# Editing a minibinder against a Kitasatospora peptidoglycan-binding domain protein

The target is a peptidoglycan-binding domain-containing protein from an unclassified Kitasatospora.

Target sequence, possibly a single domain: MAIHSLVKRAAVVTASAAIAATTLAGTASANTQAGYVGDNQANDWTAVQCVQHDFNQFSLARGGNYPSLKEDGYWGPNTRSAVIWMQNMLISYAKHADGIVGPLTGDLLLDYGDQGWDGKCRAALPTSS

Starting binder: DPYAGLTEDETAMVKVTLENLAFVRAHPDDEGFKRAVVKVLEVHKKDFPKFAEDLDAIKAEVLQ

Folding the sequences together gives this model.
């Protein structure tokens, strides 16, 4: 009996694999200096503002279905709920949607949102690469 | 029931994966989002090794 076919049906749209021998040219270093953002975390003003800004870019790209955050640099319930919403949209719910911006969520925010702030957010957010 | 036999976490992973793939297919020029989706696929592959082959196939499509 084939169970679990849903991922296979949607995932196997393209035939065959072109060999994606994509070599990552130039590795960025993880930012292990930045504190996390979230409940009981460091919540540096610049880091929180970057979370809010990069989230608004993500939400806009996804059709604007989530209300824009104030980019005020203060961690609060609206920013927490937005981070959880983004984590649920991109990552499986129970394990990684905890409202904490650590290295994985920092990577996602930077890859999607931060092209216009001259690297400020890359310096301020935790990253794993 | 297309999710019969999956745990809650597996079901959530499949739904997120399908939604992210649908978005990538609709916006093939969004390179930032493609990079983000690839990072998420690698996390799911580690968390759900039973789906690793399927997740690698999706990654290959996203990177095209």

All structures and binding effects described here are computed, not measured.

## L18I and A36Q

Q: The starting binder is the first incumbent, or design to beat. Its Leu18, in helix 1, rests against target Leu6 and Ala10, while Ala36, in helix 2, grazes target Leu108 and Asp111. What do L18I and A36Q do?

A: Predicted binding is reduced, and both edits are dropped. The candidate has no reliable placement on the target. Glutamine may be too long for position 36, but the isoleucine could also be responsible.

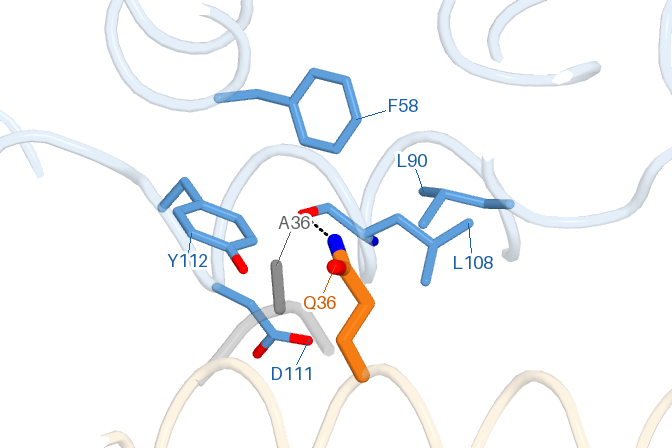
A36Q near target Leu90, Leu108, Asp111 and Tyr112, with the old side chain gray, the new one orange and target residues blue. Here and below, any dashes link polar atoms that lie close in one sampled model; the discussion ignores those that don't recur across predictions.

## L18Q and F33Y

Q: Binder Leu18 again starts against target Leu6 and Ala10. Phe33, in helix 2, lies against target Arg62 and Tyr112. How do the more polar L18Q and F33Y fare?

A: The modelled interaction gets stronger, making this candidate the incumbent. Gln18 hydrogen-bonds to the backbone of target Leu6 and touches Val7 and Ala10, while Tyr33 keeps the contact with target Tyr112. The new hydrogen bond may help, though neither edit is tested alone.

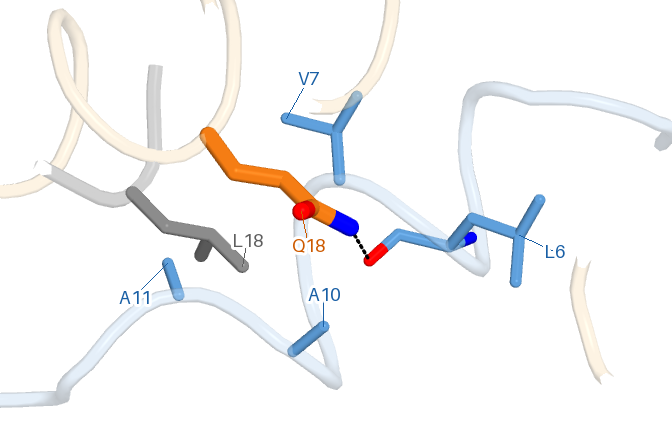
L18Q beside target Leu6, Val7, Ala10 and Ala11.

## F48I and L55F

Q: Binder Phe48, in a loop, has no lasting target contact, and Leu55, in helix 3, leans on target Ile3. What follows from F48I with L55F?

A: Predicted affinity is much lower, so the incumbent stays. Ile48 brushes target Tyr93, and Phe55 still meets Ile3. Elsewhere, binder Val16 loses target Ile91, and binder Asn20 loses its hydrogen bond to the target's Leu90 backbone. Moving aromatic bulk may disturb how the binder's helices fit together.

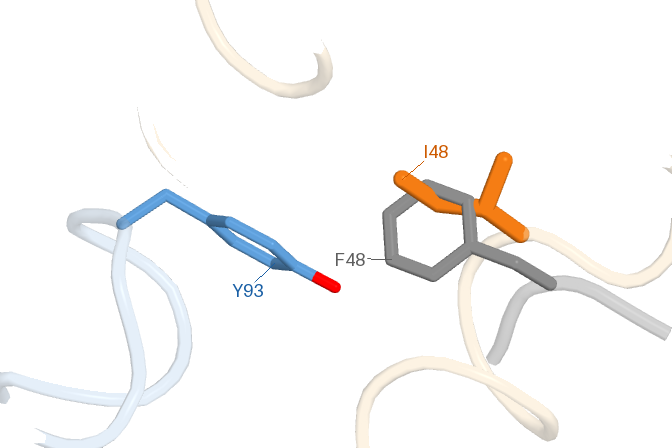
F48I beside target Tyr93.

## V16Y and F23Y

Q: In helix 1, binder Val16 sits against target Leu90 and Ile91, and Phe23 against target Ala61, Arg62 and Tyr112. What happens with V16Y and F23Y?

A: The candidate comes out far behind in the prediction, without a dependable pose, and is discarded. Tyrosine may overfill the hydrophobic spot that valine occupies, and the added hydroxyl at 23 may also fit poorly.

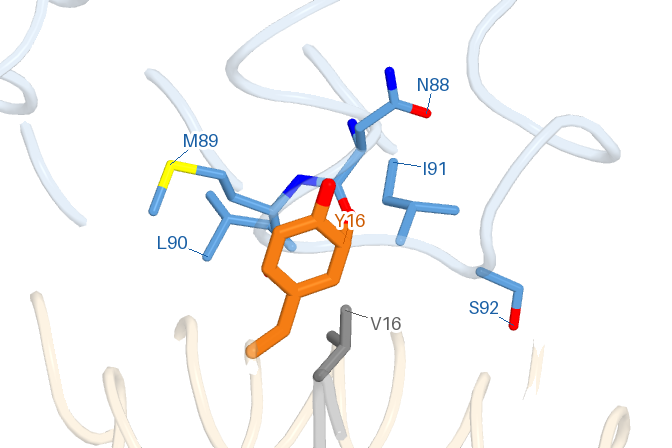
V16Y beside target Asn88, Met89, Leu90, Ile91 and Ser92.

## P2A and D9E

Q: Binder Pro2, in the opening loop, only skims target Leu6, and Asp9, in helix 1, only skims target Tyr93. How do P2A and D9E compare with the incumbent?

A: Predicted binding is reduced, and neither edit is kept. Ala2 still skims target Leu6, and Glu9 finds no regular partner. These marginal contacts do not explain the decline.

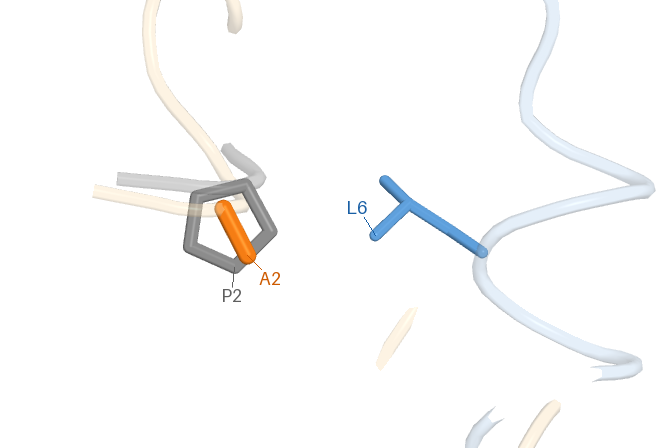
P2A beside target Leu6.

## E31K and Y33D

Q: In helix 2, binder Glu31 lightly touches target Ala21 and Thr23, and Tyr33 rests on target Tyr112. What is the effect of E31K with Y33D?

A: Predicted affinity is higher, and both edits enter the incumbent. Asp33 forms a salt bridge with target Arg62 and a hydrogen bond with Tyr112, while still lying against that tyrosine. Lys31 has no persistent target contact. The carboxylate, which complements both a positive charge and a hydroxyl, is the likelier contributor, although the edits arrive together.

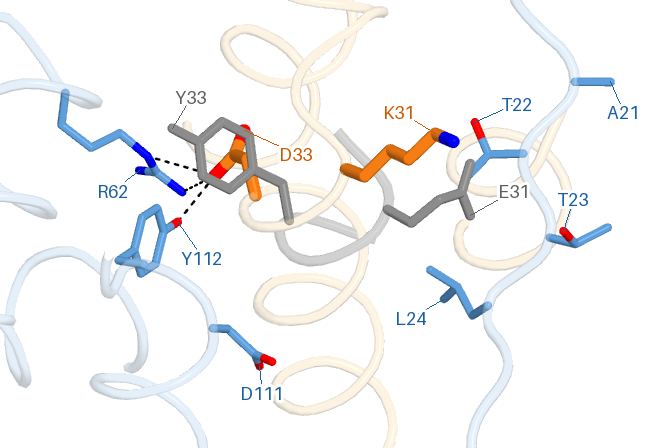
Y33D and E31K with target Ala21 to Leu24, Arg62, Asp111 and Tyr112.

## D9A and T17W

Q: Along helix 1, binder Asp9 grazes target Tyr93, and Thr17 sits against target Val7. Where do D9A and T17W leave the design?

A: The modelled interaction gets much weaker, and the incumbent stands. No trustworthy pose emerges. Tryptophan may need more room than threonine's site offers, though the removed acid could matter too.

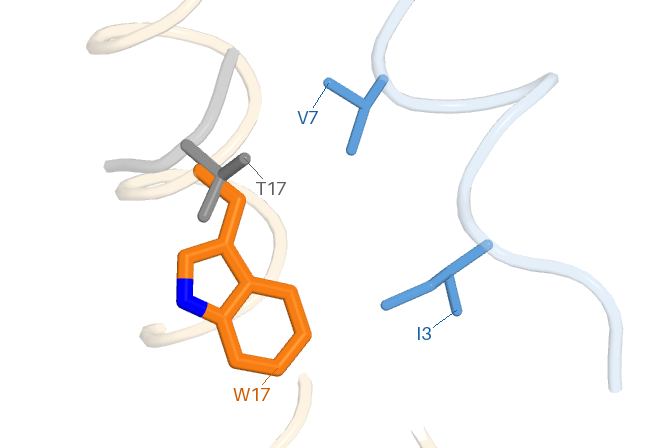
T17W near target Ile3 and Val7, with the candidate laid onto the incumbent's pose.

## G32T

Q: Binder Gly32, in helix 2, makes only glancing contact with target Asp111. What does adding a side chain through G32T do?

A: This candidate comes out behind in the prediction and is set aside. Thr32 reaches target Tyr112, but the binder shifts, and its Leu6, Met13 and Thr17 lose target Met1, Ile3 and Val7, respectively. The branched side chain may gain its local contact by nudging the rest of the binder out of place.

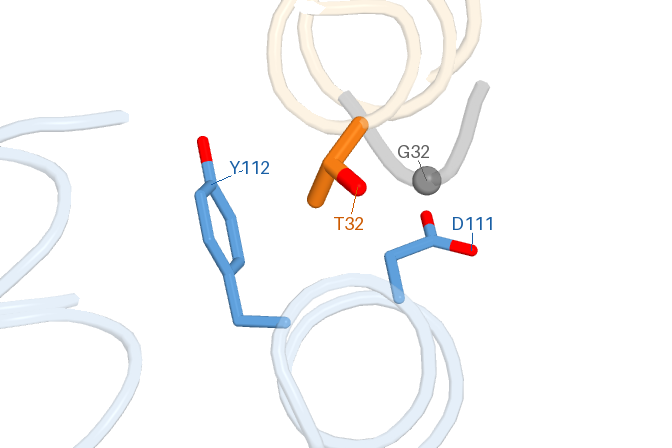
G32T beside target Asp111 and Tyr112.

## R25H and D47H

Q: Binder Arg25, in helix 1, hydrogen-bonds to the backbone of target Lys8. Asp47, in helix 2, forms a salt bridge with target Lys95 and hydrogen bonds with Tyr93 and His96. What comes of R25H and D47H?

A: Predicted binding is greatly reduced, leaving the incumbent in place. The candidate cannot be positioned with confidence. Histidine lacks the negative charge that suits target Lys95, a plausible cost, but the edit at 25 may share the blame.

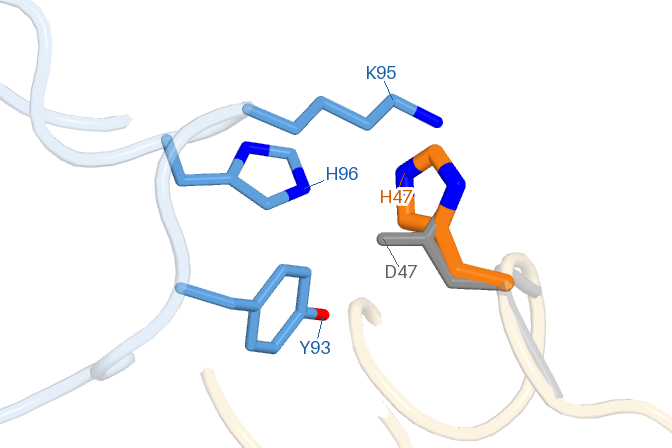
D47H near target Tyr93, Lys95 and His96, with the candidate laid onto the incumbent's pose.

## P2Q and R35H

Q: Binder Pro2 brushes target Leu6. Arg35, in helix 2, holds target Asp111 through a salt bridge and a hydrogen bond to its backbone. How does the pair P2Q and R35H perform?

A: Predicted affinity is far lower, and the pair is dropped. Gln2 makes no stable contact. His35 touches and hydrogen-bonds to target Asp111, but forms no salt bridge. Binder Lys39 switches its salt bridge from target Asp111 to Asp107, and binder Asp33 loses its bridge to target Arg62. A shorter, mostly neutral residue at 35 may unsettle this charged network, though its effect is not isolated.

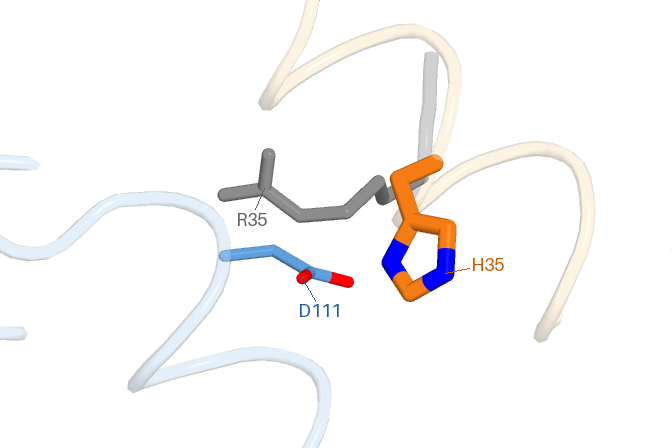
R35H beside target Asp111, with the incumbent laid onto the candidate's pose.

## A12K

Q: Binder Ala12, in helix 1, just reaches target Ser92. What does the longer, charged side chain of A12K bring?

A: The candidate comes out ahead in the prediction and becomes the incumbent. Lys12 only grazes target Ser92 and Tyr93. The binder shifts, bringing its Lys39 against target Leu108, while its Leu6, Met13 and Val14 lose contacts with target Met1 and Ile3. The lysine's own contacts do not explain the gain, which may come from the altered seating.

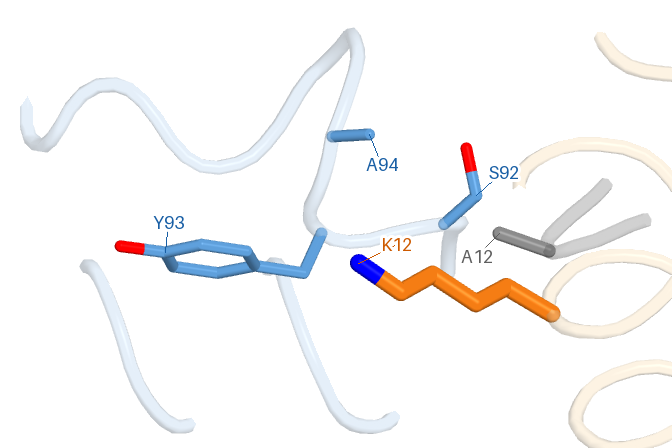
A12K beside target Ser92, Tyr93 and Ala94.

## Q18F and V40K

Q: In the current incumbent, binder Gln18 has no regular target contact. Val40, in helix 2, nestles among target Leu90, Ile91 and Leu108. What results from Q18F with V40K?

A: The modelled interaction gets far weaker, with no convincing pose, so neither edit survives. Burying lysine's charge among hydrophobic side chains is probably costly, although the phenylalanine may contribute as well.

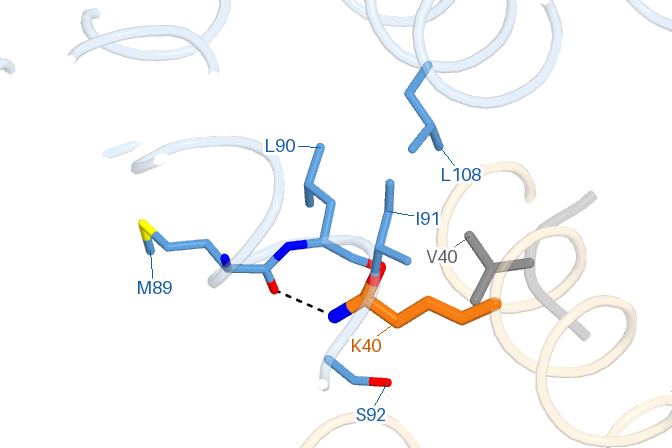
V40K beside target Met89, Leu90, Ile91, Ser92 and Leu108.

## R25Q

Q: Binder Arg25, in helix 1, now has no persistent contact with the target. How does R25Q fare?

A: Predicted binding is sharply reduced, and arginine stays. Gln25 also lacks a steady partner, and the binder shifts, with its Val14 meeting target Ile3 and its Ile58 meeting target Val7. Direct contacts do not account for the loss. Arginine may instead support the binder's own structure or charge balance.

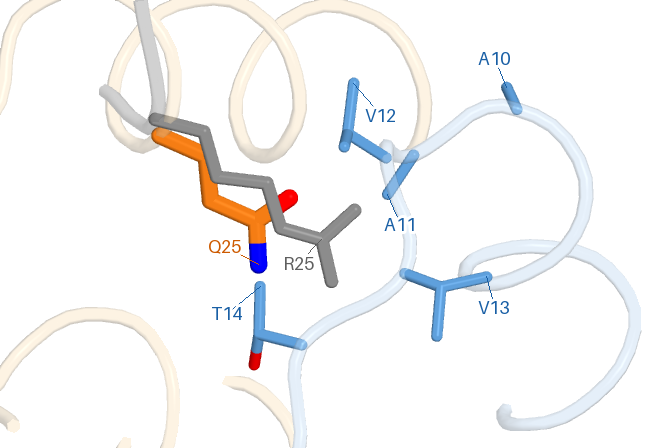
R25Q near target Ala10, Ala11, Val12, Val13 and Thr14.

## F23Y and K50Q

Q: Binder Phe23 lies against target Ala61 and Arg62, while Lys50, in a loop, has no lasting target contact. What do F23Y and K50Q produce?

A: Predicted affinity is much lower, and the incumbent is retained. The model finds no reliable pose. Both candidates carrying F23Y behave this way, suggesting that the hydroxyl is poorly accommodated, but each also carries another edit.

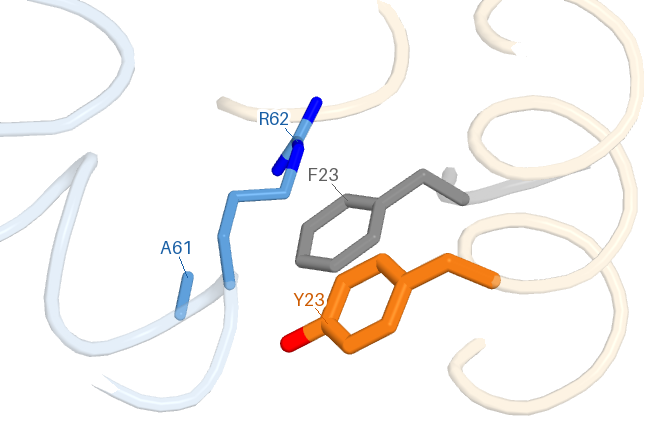
F23Y beside target Ala61 and Arg62.

## L6F and A36R

Q: Binder Leu6, in the opening loop, has no consistent partner on the target. Ala36 now sits against target Asp111 and Tyr112, with a backbone hydrogen bond to Asp111. What happens with L6F and A36R?

A: The candidate falls far behind in the prediction and is not kept. Its placement is uncertain. Arginine could in principle pair with target Asp111, but this result and the earlier A36Q suggest too little room for a long side chain. Neither edit at 36 is tested alone.

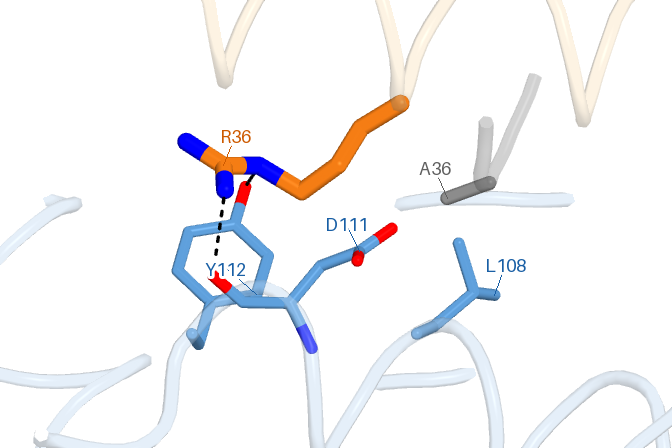
A36R beside target Leu108, Asp111 and Tyr112.

## R25M and D33V

Q: Binder Arg25 has no steady target contact. Asp33 forms a salt bridge with target Arg62, and both touches and hydrogen-bonds to Tyr112. How do the hydrophobic edits R25M and D33V compare?

A: The modelled interaction gets much weaker, and both are rejected. Met25 meets target Ala11, and Val33 keeps only nonpolar contact with Tyr112. The binder shifts, and its Ala36 loses the backbone hydrogen bond to target Asp111. The missing polar bonds at 33 probably matter, but replacing Arg25 was also costly by itself.

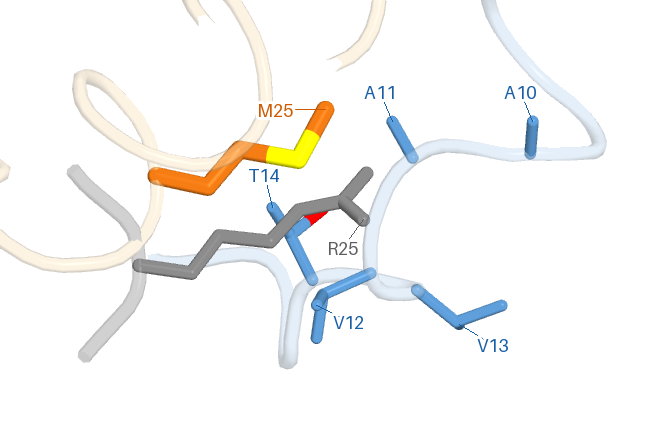
R25M near target Ala10, Ala11, Val12, Val13 and Thr14.

## D33F

Q: Binder Asp33 links target Arg62 and Tyr112. What does D33F, which restores the starting residue, do alone?

A: Predicted binding is greatly reduced, so aspartate remains. Phe33 rests on target Tyr112 without the salt bridge or hydrogen bond. The pose moves, binder Val40 loses target Ile91, and binder Arg35 approaches the like-charged target Arg122. This single edit supports the inference that the carboxylate's polar bonds are worth more here than aromatic bulk.

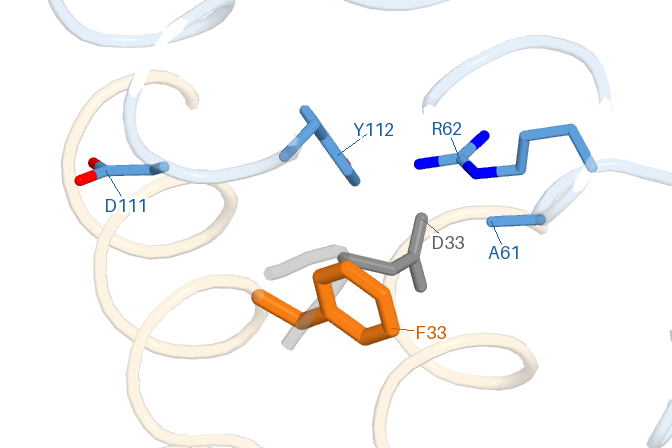
D33F beside target Ala61, Arg62, Asp111 and Tyr112.

## K34M and R35S

Q: In helix 2, binder Lys34 has no regular target contact, and Arg35 forms a salt bridge with target Asp111. What follows from K34M and R35S?

A: Predicted affinity is far lower, no dependable pose appears, and the incumbent holds. Serine has neither arginine's reach nor its charge. As with R35H, losing the salt bridge is a likely cause, though the accompanying edit may contribute.

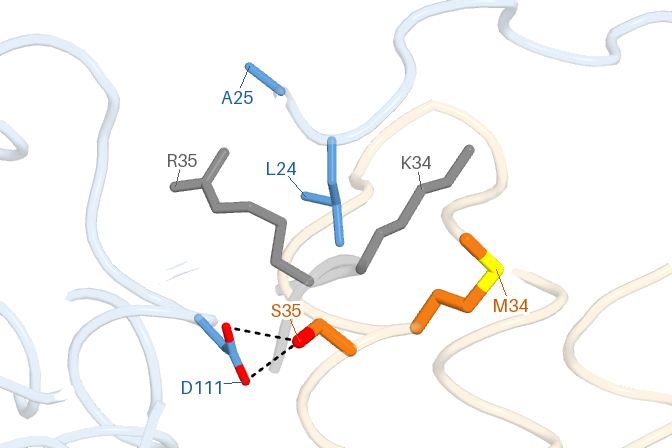
R35S and K34M with target Leu24, Ala25 and Asp111.

## What this target wants from a binder

The best design is the incumbent established by A12K. Relative to the start, it carries A12K, L18Q, E31K and F33D, and it comes out far ahead in the prediction, with a confidently modelled interface.

Final binder: DPYAGLTEDETKMVKVTQENLAFVRAHPDDKGDKRAVVKVLEVHKKDFPKFAEDLDAIKAEVLQ

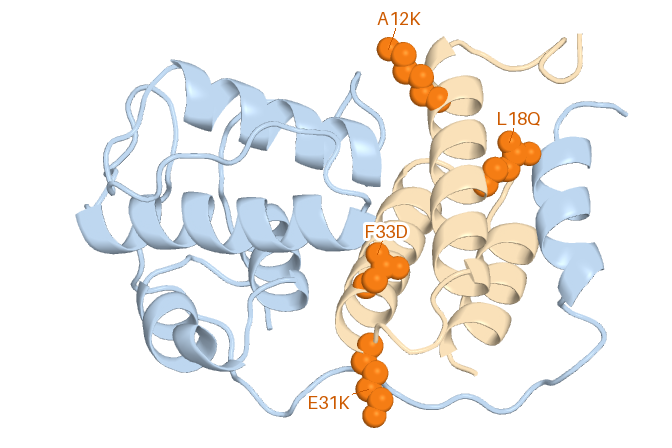
The final complex, with the target pale blue, the binder pale orange and side chains that differ from the start as orange spheres.

The predictions favor a compact hydrophobic center flanked by matched charges. Binder Val16 and Val40 cover target Leu90 and Ile91, with Val40 also reaching Leu108, and binder Phe23 rests on target Ala61 and Arg62. Around them, the favored residues are an acid at binder position 33 for target Arg62 and Tyr112, arginine at 35 for target Asp111, and an acid at 47 for target Lys95 and His96. Of these preferences, only aspartate at 33 is backed by a single edit.

Other contacts persist without being tested. Binder Asn20 hydrogen-bonds to target Arg62 and the Leu90 backbone, and binder Lys39 pairs with target Asp111. Binder Val14 meets target Leu6, Val43 meets target His96 and Leu104, and His44 meets target Ile91.

The predictions also favor glycine at binder position 32, alanine at 36, lysine at 12 and arginine at 25, although the last two show little direct contact. They argue against removing the paired charges and, more tentatively because the edits came in pairs, against large rings at 16 or 17, a hydroxyl at 23, long side chains at 36 and a buried charge at 40.